# Tuning a Minibinder Against a Bacterial LUD Domain-Containing Protein

The target, a bacterial LUD domain-containing protein: MKELKEWLKEKQVERTIKALQGNGFQVRYFPEKSQAREYILSQIPQHATVGIGGSLTLGEIGLFEGLRNLQINLINPSSKKLSREEAYNLRRQALTADIFLTGTNALTEDGHIYNIDASGNRVGAMFFGPQKVLVVAGTNKIVKDVTDARRRIKEIAAPMNARRLGYKTPCVELGQCVECKPPESMCNVTVIIEKKPRSTDLEIVLIGESLGL

The starting binder, 67 residues long: NEDDDLSPAERQALDVEMRQLMREIYPLIGNNMELQEPLFDIVDKKSKKSKRARIAALKAMLAALQQ

Predicted complex (target, then binder):
Amino acid sequence: MKELKEWLKEKQVERTIKALQGNGFQVRYFPEKSQAREYILSQIPQHATVGIGGSLTLGEIGLFEGLRNLQINLINPSSKKLSREEAYNLRRQALTADIFLTGTNALTEDGHIYNIDASGNRVGAMFFGPQKVLVVAGTNKIVKDVTDARRRIKEIAAPMNARRLGYKTPCVELGQCVECKPPESMCNVTVIIEKKPRSTDLEIVLIGESLGL
Amino acid sequence: NEDDDLSPAERQALDVEMRQLMREIYPLIGNNMELQEPLFDIVDKKSKKSKRARIAALKAMLAALQQ
């Protein structure tokens, strides 16, 4: 049973990597999160400005402990104890980082990066602003196509994330998406990155574990 | 382990050197699992090898890959 599930996942991963590469993205695959963490840390030059997009995946791979040991300029708008104004200013500053580290809501088997965001800063930085972007994802983020991506996000990731962050959106109250409206809505900006953006060195770090939401 | 005698500055300098070597190795090995496994054996933080021993191993690996 475990061998059959691993074989199926392996084939899905292979298809997804090939499709992403065919769309011009660079893709690195690591079976284990510790391997991905060491790779990511090795890609950050001394004294770089490093921006952080909100993602449970980055914390789950132990990345922040490693970042503390580097000589870098860390811009983390999700850091605790920030005022609303401080967090907003950091989100803007992250758009000019040398390297931007983030997760993704979904990766499609036909090689697209799919995200839904509230403020738009994370998704904007993924395609323009930072010189280099590392998009970190567990294999649980792989979905068939953009239709499945939207369903996964609206039915699973978004309600869980809204609850985790303490929001009182209708999806948190009901445990399911009801396509709520402003001003309560958190699913406000949808971005599909179909091919590598010309001005951004975008690389996907795919990990053979279930990570994040 | 000789790492216990390193100053914070020495640890940082060795960590910088290891990361630079890894940055040079990764493009040469790509997603090839047979080549990635030896690399991770060298850099595994659970290893009892010192940072200097790991750097020597990384230098040897890089030299072999560039032949």

The site on the target combines a strand (V27 to F30), a helix (S34 to Q43) and neighbouring residues, including P31, Q46, L70 and Q71. The binder meets it with two helices and their adjoining loops.

All structures and outcomes are computed rather than measured, with each effect drawn from a comparison of predicted interfaces. Every design is made from, and compared with, the parent sequence, meaning the best one so far. Mutations always refer to the binder.

## 1. R19K

Problem: Can lysine stand in for arginine at position 19, in the binder's first helix?

Solution: Predicted affinity falls. R19 rests against target S42 and L70, whereas K19 keeps only L70. Binder R23 picks up packing against S42, but this apparently does not replace what the longer side chain offers. R19 stays.

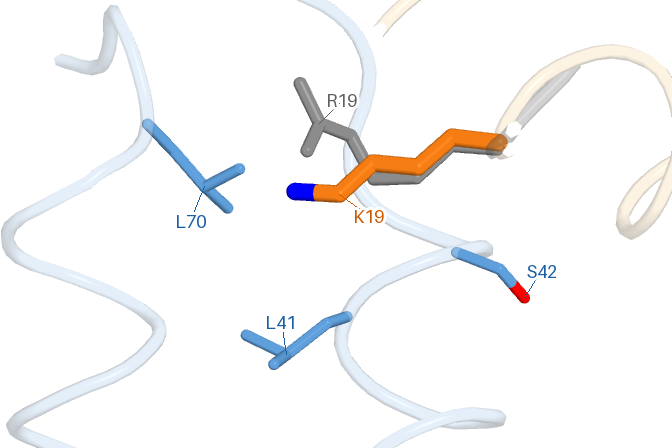
R19K near target L41, S42 and L70, with the old side chain gray, the new one orange and target residues blue. These views use one predicted model apiece and draw its polar contacts as dashes; the text follows the consensus of the predictions, so the two can differ.

## 2. R23N and N31E

Problem: What happens when R23N in the first helix is paired with N31E in the following loop?

Solution: The design underperforms in silico and is set aside. Originally, R23 hydrogen-bonds to the backbone of target S42, and N31 to that of target V27 and Y29. The mutant docks differently: E31 forms a salt bridge with target R164 and leans on L165, while N23 only grazes target R163. Neither mutation can be blamed alone.

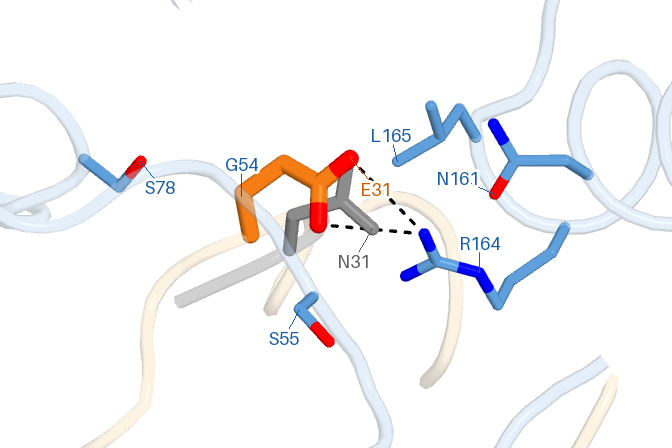
N31E, with the old binder laid onto the new pose, among target G54, S55, S78, N161, R164 and L165.

## 3. R23T

Problem: How does a compact threonine fare at position 23?

Solution: It is predicted to bind far worse, and no reliable docking emerges. Threonine is probably too short to reach the target S42 backbone as arginine does, and its branched shape suits helices poorly.

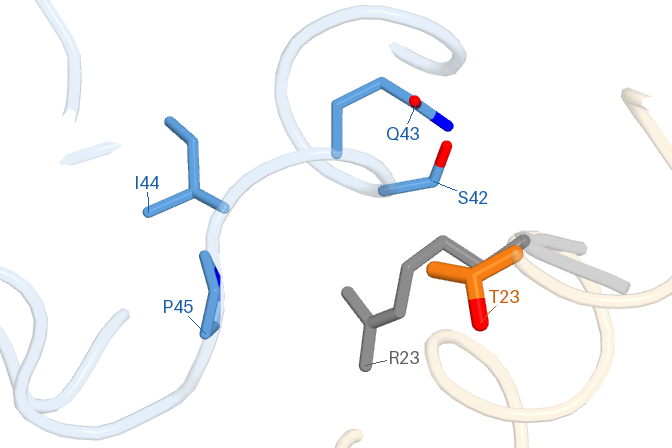
R23T beside target S42, Q43, I44 and P45.

## 4. Q12R and R23S

Problem: Suppose the first helix gains one arginine through Q12R and gives up another through R23S. What follows?

Solution: The modelled interaction gets weaker. R12 lies against target Q71 without the hydrogen bond Q12 makes, and S23 loses the backbone bond, scarcely reaching target S42 and Q43. Either loss could contribute.

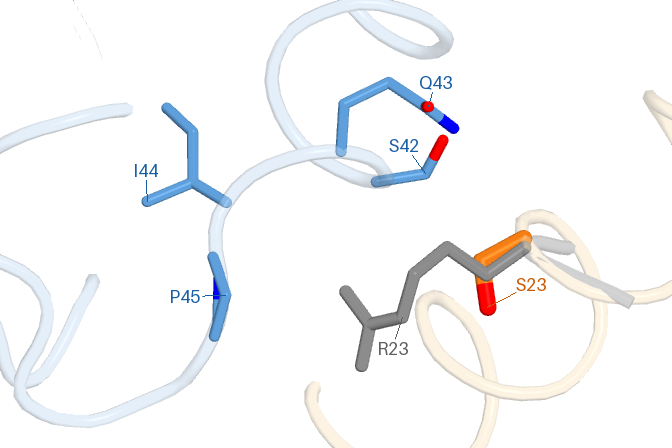
R23S beside target S42, Q43, I44 and P45.

## 5. Q12F

Problem: What does an aromatic ring do at position 12?

Solution: Predicted affinity falls sharply. Phenylalanine cannot reproduce the hydrogen bond from Q12 to target Q71, and it adds nonpolar bulk beside a polar residue. The mutant cannot be placed with confidence, so the cause remains uncertain.

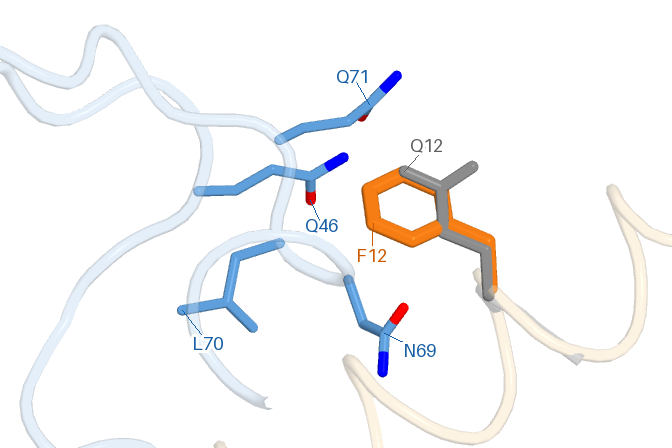
Q12F, laid onto the earlier design's pose, near target Q46, N69, L70 and Q71.

## 6. E37Q and K45R

Problem: E37Q removes a charge from the second helix, and K45R exchanges basic residues in the loop beyond it. How does the pair fare?

Solution: It outperforms in silico, and both mutations enter the parent sequence. Q37 brushes target Q35, where E37 has no stable contact. R45 keeps lysine's salt bridge to target E38 and adds packing against it, though the like charge of target R37 remains close. Binder R23 also gains packing on target S42. The snugger fit may explain the gain, but the two mutations' shares are unknown.

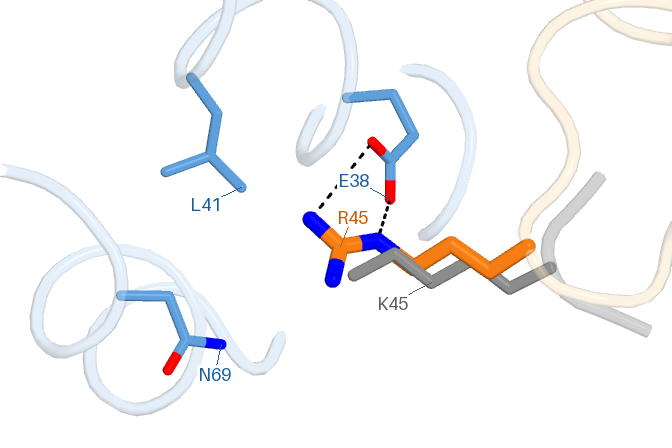
K45R with target E38, L41 and N69.

## 7. Y26L

Problem: Can leucine take over from tyrosine at position 26 of the first helix?

Solution: The modelled interaction gets much weaker. Y26 nestles against target R28, F30 and Y39, and its backbone hydrogen-bonds to R28. L26 retains only Y39, and binder R23 loses its packing on target Q43. The broad ring seems to bridge the target's strand and helix in a way leucine cannot.

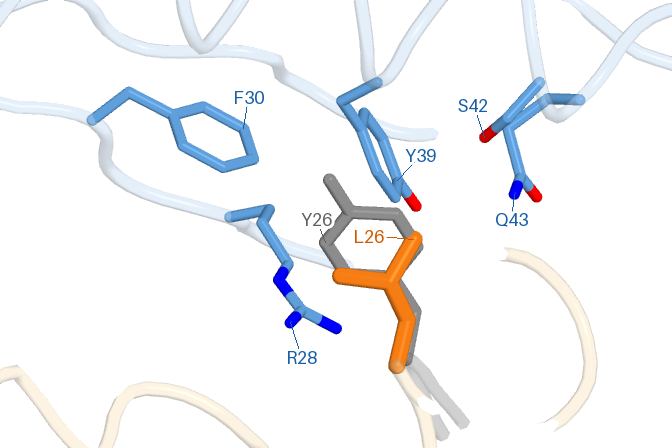
Y26L among target R28, F30, Y39, S42 and Q43.

## 8. R45L

Problem: What if loop position 45 carries an uncharged leucine?

Solution: The design is predicted to bind worse. L45 still touches target E38 and escapes the like charge of target R37, but it gives up the salt bridge to E38. That attraction appears to outweigh the nearby repulsion, and R45 is kept.

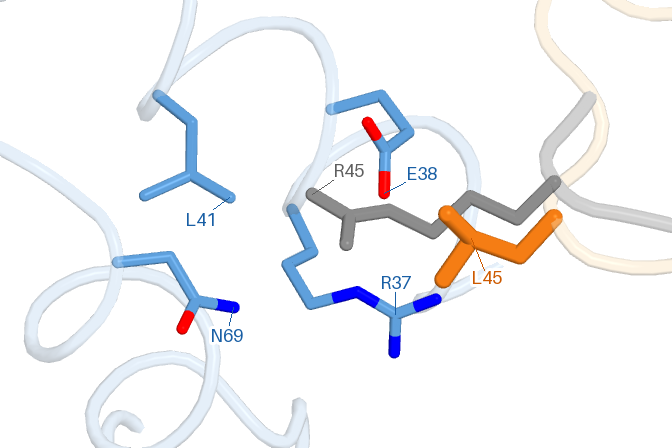
R45L with target R37, E38, L41 and N69.

## 9. R23N

Problem: How does R23N behave on its own, in the current parent sequence?

Solution: It underperforms in silico by a wide margin, with no trustworthy placement on the target. R23 bonds to the backbone of target S42 and lies along S42 and Q43. Asparagine can donate hydrogen bonds too, but presumably not across that distance.

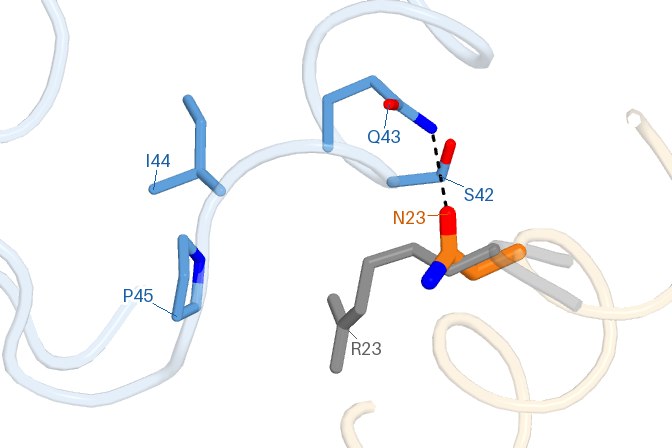
R23N beside target S42, Q43, I44 and P45.

## 10. M22N

Problem: Does a polar asparagine suit position 22 of the first helix?

Solution: Predicted affinity falls. M22 spans target E38 and S42, one helical turn apart, while N22 reaches only S42. Binder F40 gains contact with E38 without making up the difference. Even polar target residues offer carbon surfaces, which a long methionine probably covers better.

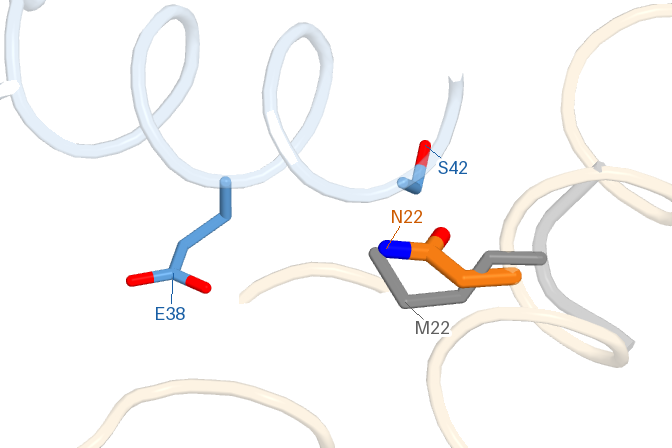
M22N facing target E38 and S42.

## 11. Y26I

Problem: What does isoleucine bring to position 26?

Solution: This design is predicted to bind much worse. I26 keeps target Y39 but loses R28 and F30. Elsewhere, binder N31 loses its bond to target Y29, binder R45 its salt bridge, and binder R23 its contact with target Q43, although binder F40 gains target E38 and Y39. The ring may therefore help seat the whole interface.

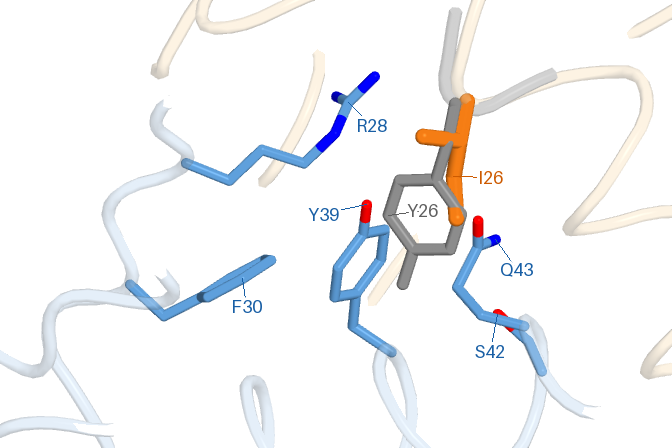
Y26I among target R28, F30, Y39, S42 and Q43.

## 12. R23Y

Problem: Can a large aromatic residue, tyrosine, serve at position 23?

Solution: The modelled interaction gets weaker. Y23 rests on target Q43 but has neither arginine's packing against target S42 nor its bond to that backbone. Size seems to supply only part of what is needed.

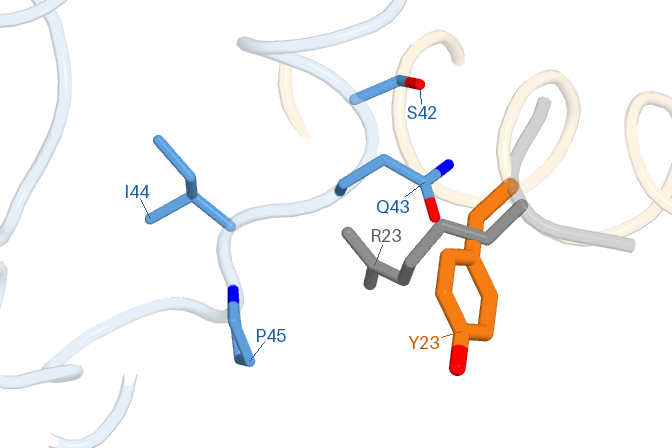
R23Y beside target S42, Q43, I44 and P45.

## 13. R23K

Problem: And lysine, which preserves the positive charge at position 23?

Solution: Predicted affinity falls steeply. K23 only skims target S42 and Q43, and the backbone hydrogen bond disappears. Charge alone looks insufficient: arginine's reach and its flat guanidinium group, rich in hydrogen-bond donors, probably matter.

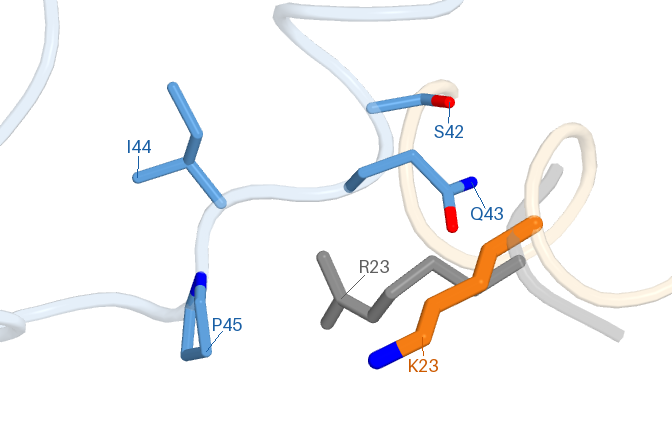
R23K beside target S42, Q43, I44 and P45.

## 14. Q36N

Problem: Q36N shortens an amide side chain in the second helix by one carbon. What is the effect?

Solution: Predicted affinity rises, and N36 joins the parent sequence. Q36 hydrogen-bonds to the backbone of target Y29, whereas N36 makes only glancing contact with target Y29 and F30. Meanwhile, binder F40 gains packing on target E38. Perhaps the shorter residue lets the helix settle, but the contacts do not clearly explain the gain.

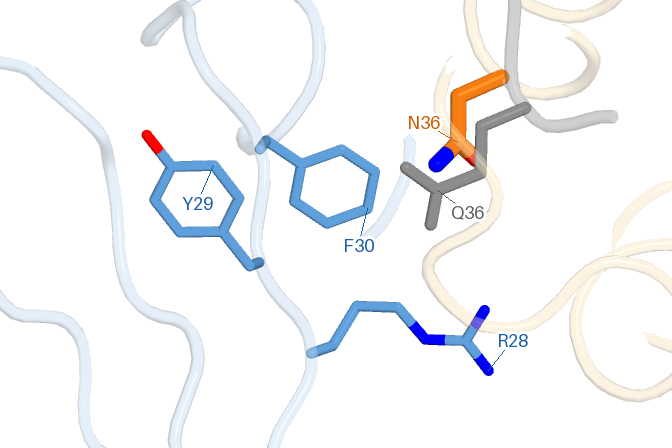
Q36N near target R28, Y29 and F30.

## 15. Q12N

Problem: What does the same shortening do at position 12?

Solution: Predicted affinity is essentially unchanged, so Q12 remains. N12 hardly reaches target Q46 and Q71, giving up glutamine's hydrogen bond and packing with Q71. That bond appears dispensable, so its loss alone is unlikely to explain Q12F.

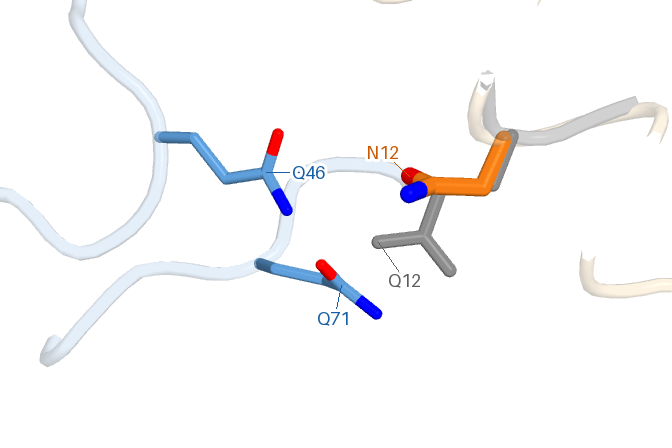
Q12N near target Q46 and Q71.

## 16. P38A

Problem: What comes of replacing the second helix's proline at position 38 with alanine?

Solution: The modelled interaction gets stronger, and A38 is carried forward. Neither residue has a lasting contact with the target, and binder R23 even loses its packing on target Q43, so contacts offer no explanation. Alanine favours helices and restores a backbone NH, which might steady this part of the binder.

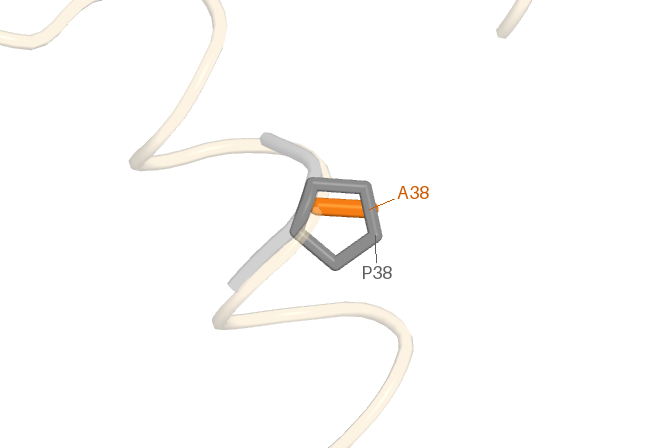
P38A, with no target residue close enough to be drawn.

## 17. Y26H and F40M

Problem: How does the binder respond to Y26H in the first helix together with F40M in the second?

Solution: It underperforms heavily in silico. H26 keeps the backbone bond to target R28 and contact with F30 and Y39, losing only the packing on R28. M40 touches target S34, Q35 and E38, just as F40 does. So small a change hardly accounts for the drop, and neither mutation is tested alone.

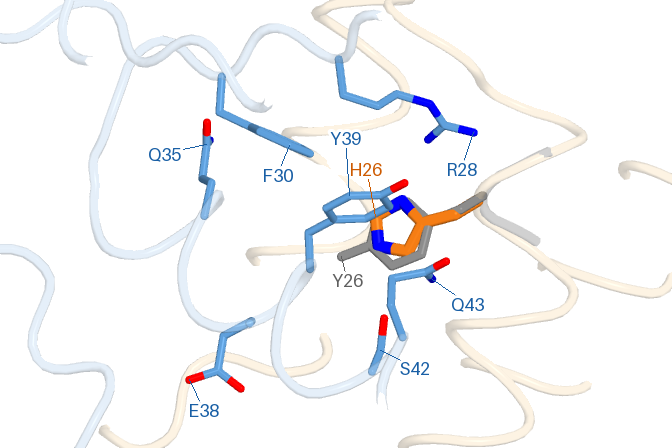
Y26H among target R28, F30, Q35, E38, Y39, S42 and Q43.

## 18. M22I

Problem: Can isoleucine, another hydrophobic residue, replace methionine at position 22?

Solution: The design is predicted to bind far worse. I22 loses target E38 and is only just in reach of S42. Binder Q12 lets go of target Q71, and binder R19 of target S42. New hydrogen bonds to the target backbone, from R19 to L41 and I44 and from Y26 to Y39, do not compensate. Together with M22N, this suggests that a long, unbranched side chain fits best.

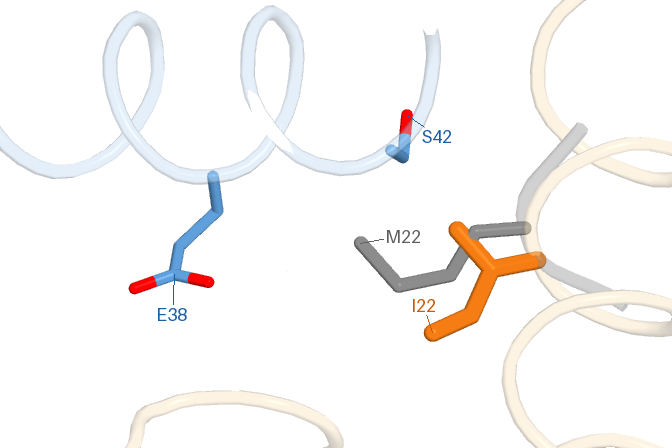
M22I facing target E38 and S42.

## What this target wants

The best design carries Q36N, E37Q, P38A and K45R. It is predicted to bind far better than the start, with a confidently modelled interface.

Its sequence: NEDDDLSPAERQALDVEMRQLMREIYPLIGNNMELNQALFDIVDRKSKKSKRARIAALKAMLAALQQ

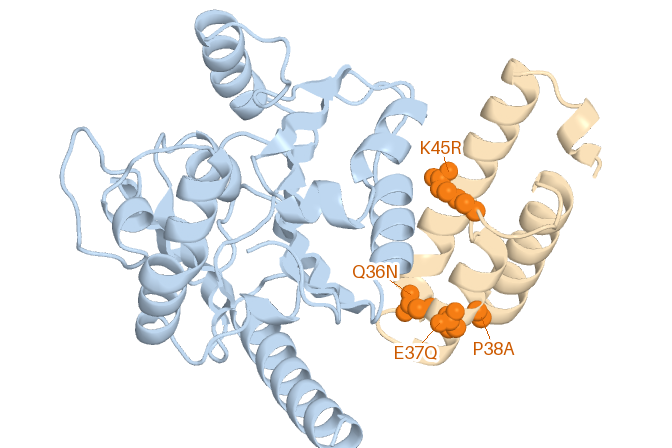
The final complex, with the target pale blue, the binder pale orange and side chains that differ from the start as orange spheres.

On the binder's first helix, the predictions favour long side chains around target S42: arginine at 19, methionine at 22 and an arginine at 23 that reaches the target backbone. Tyrosine at 26 links target R28, F30 and Y39. Position 12 accepts either glutamine or asparagine. In the loop, binder G30 and N31 hydrogen-bond to the target strand, though neither is tested alone.

On the second helix, the predictions favour asparagine at 36 and alanine over proline at 38, with F40 lying against target S34, Q35 and E38. Binder Q37 and R45 are favoured as a pair, the first ending up hydrogen-bonded to target Q35 and the second salt-bridged to target E38.

They disfavour lysine at 19 or 23, short or aromatic residues at 23, asparagine or isoleucine at 22, branched aliphatic residues at 26, phenylalanine at 12 and leucine at 45. At this site, modelled binding appears to depend on reach and shape as well as on charge and hydrophobicity.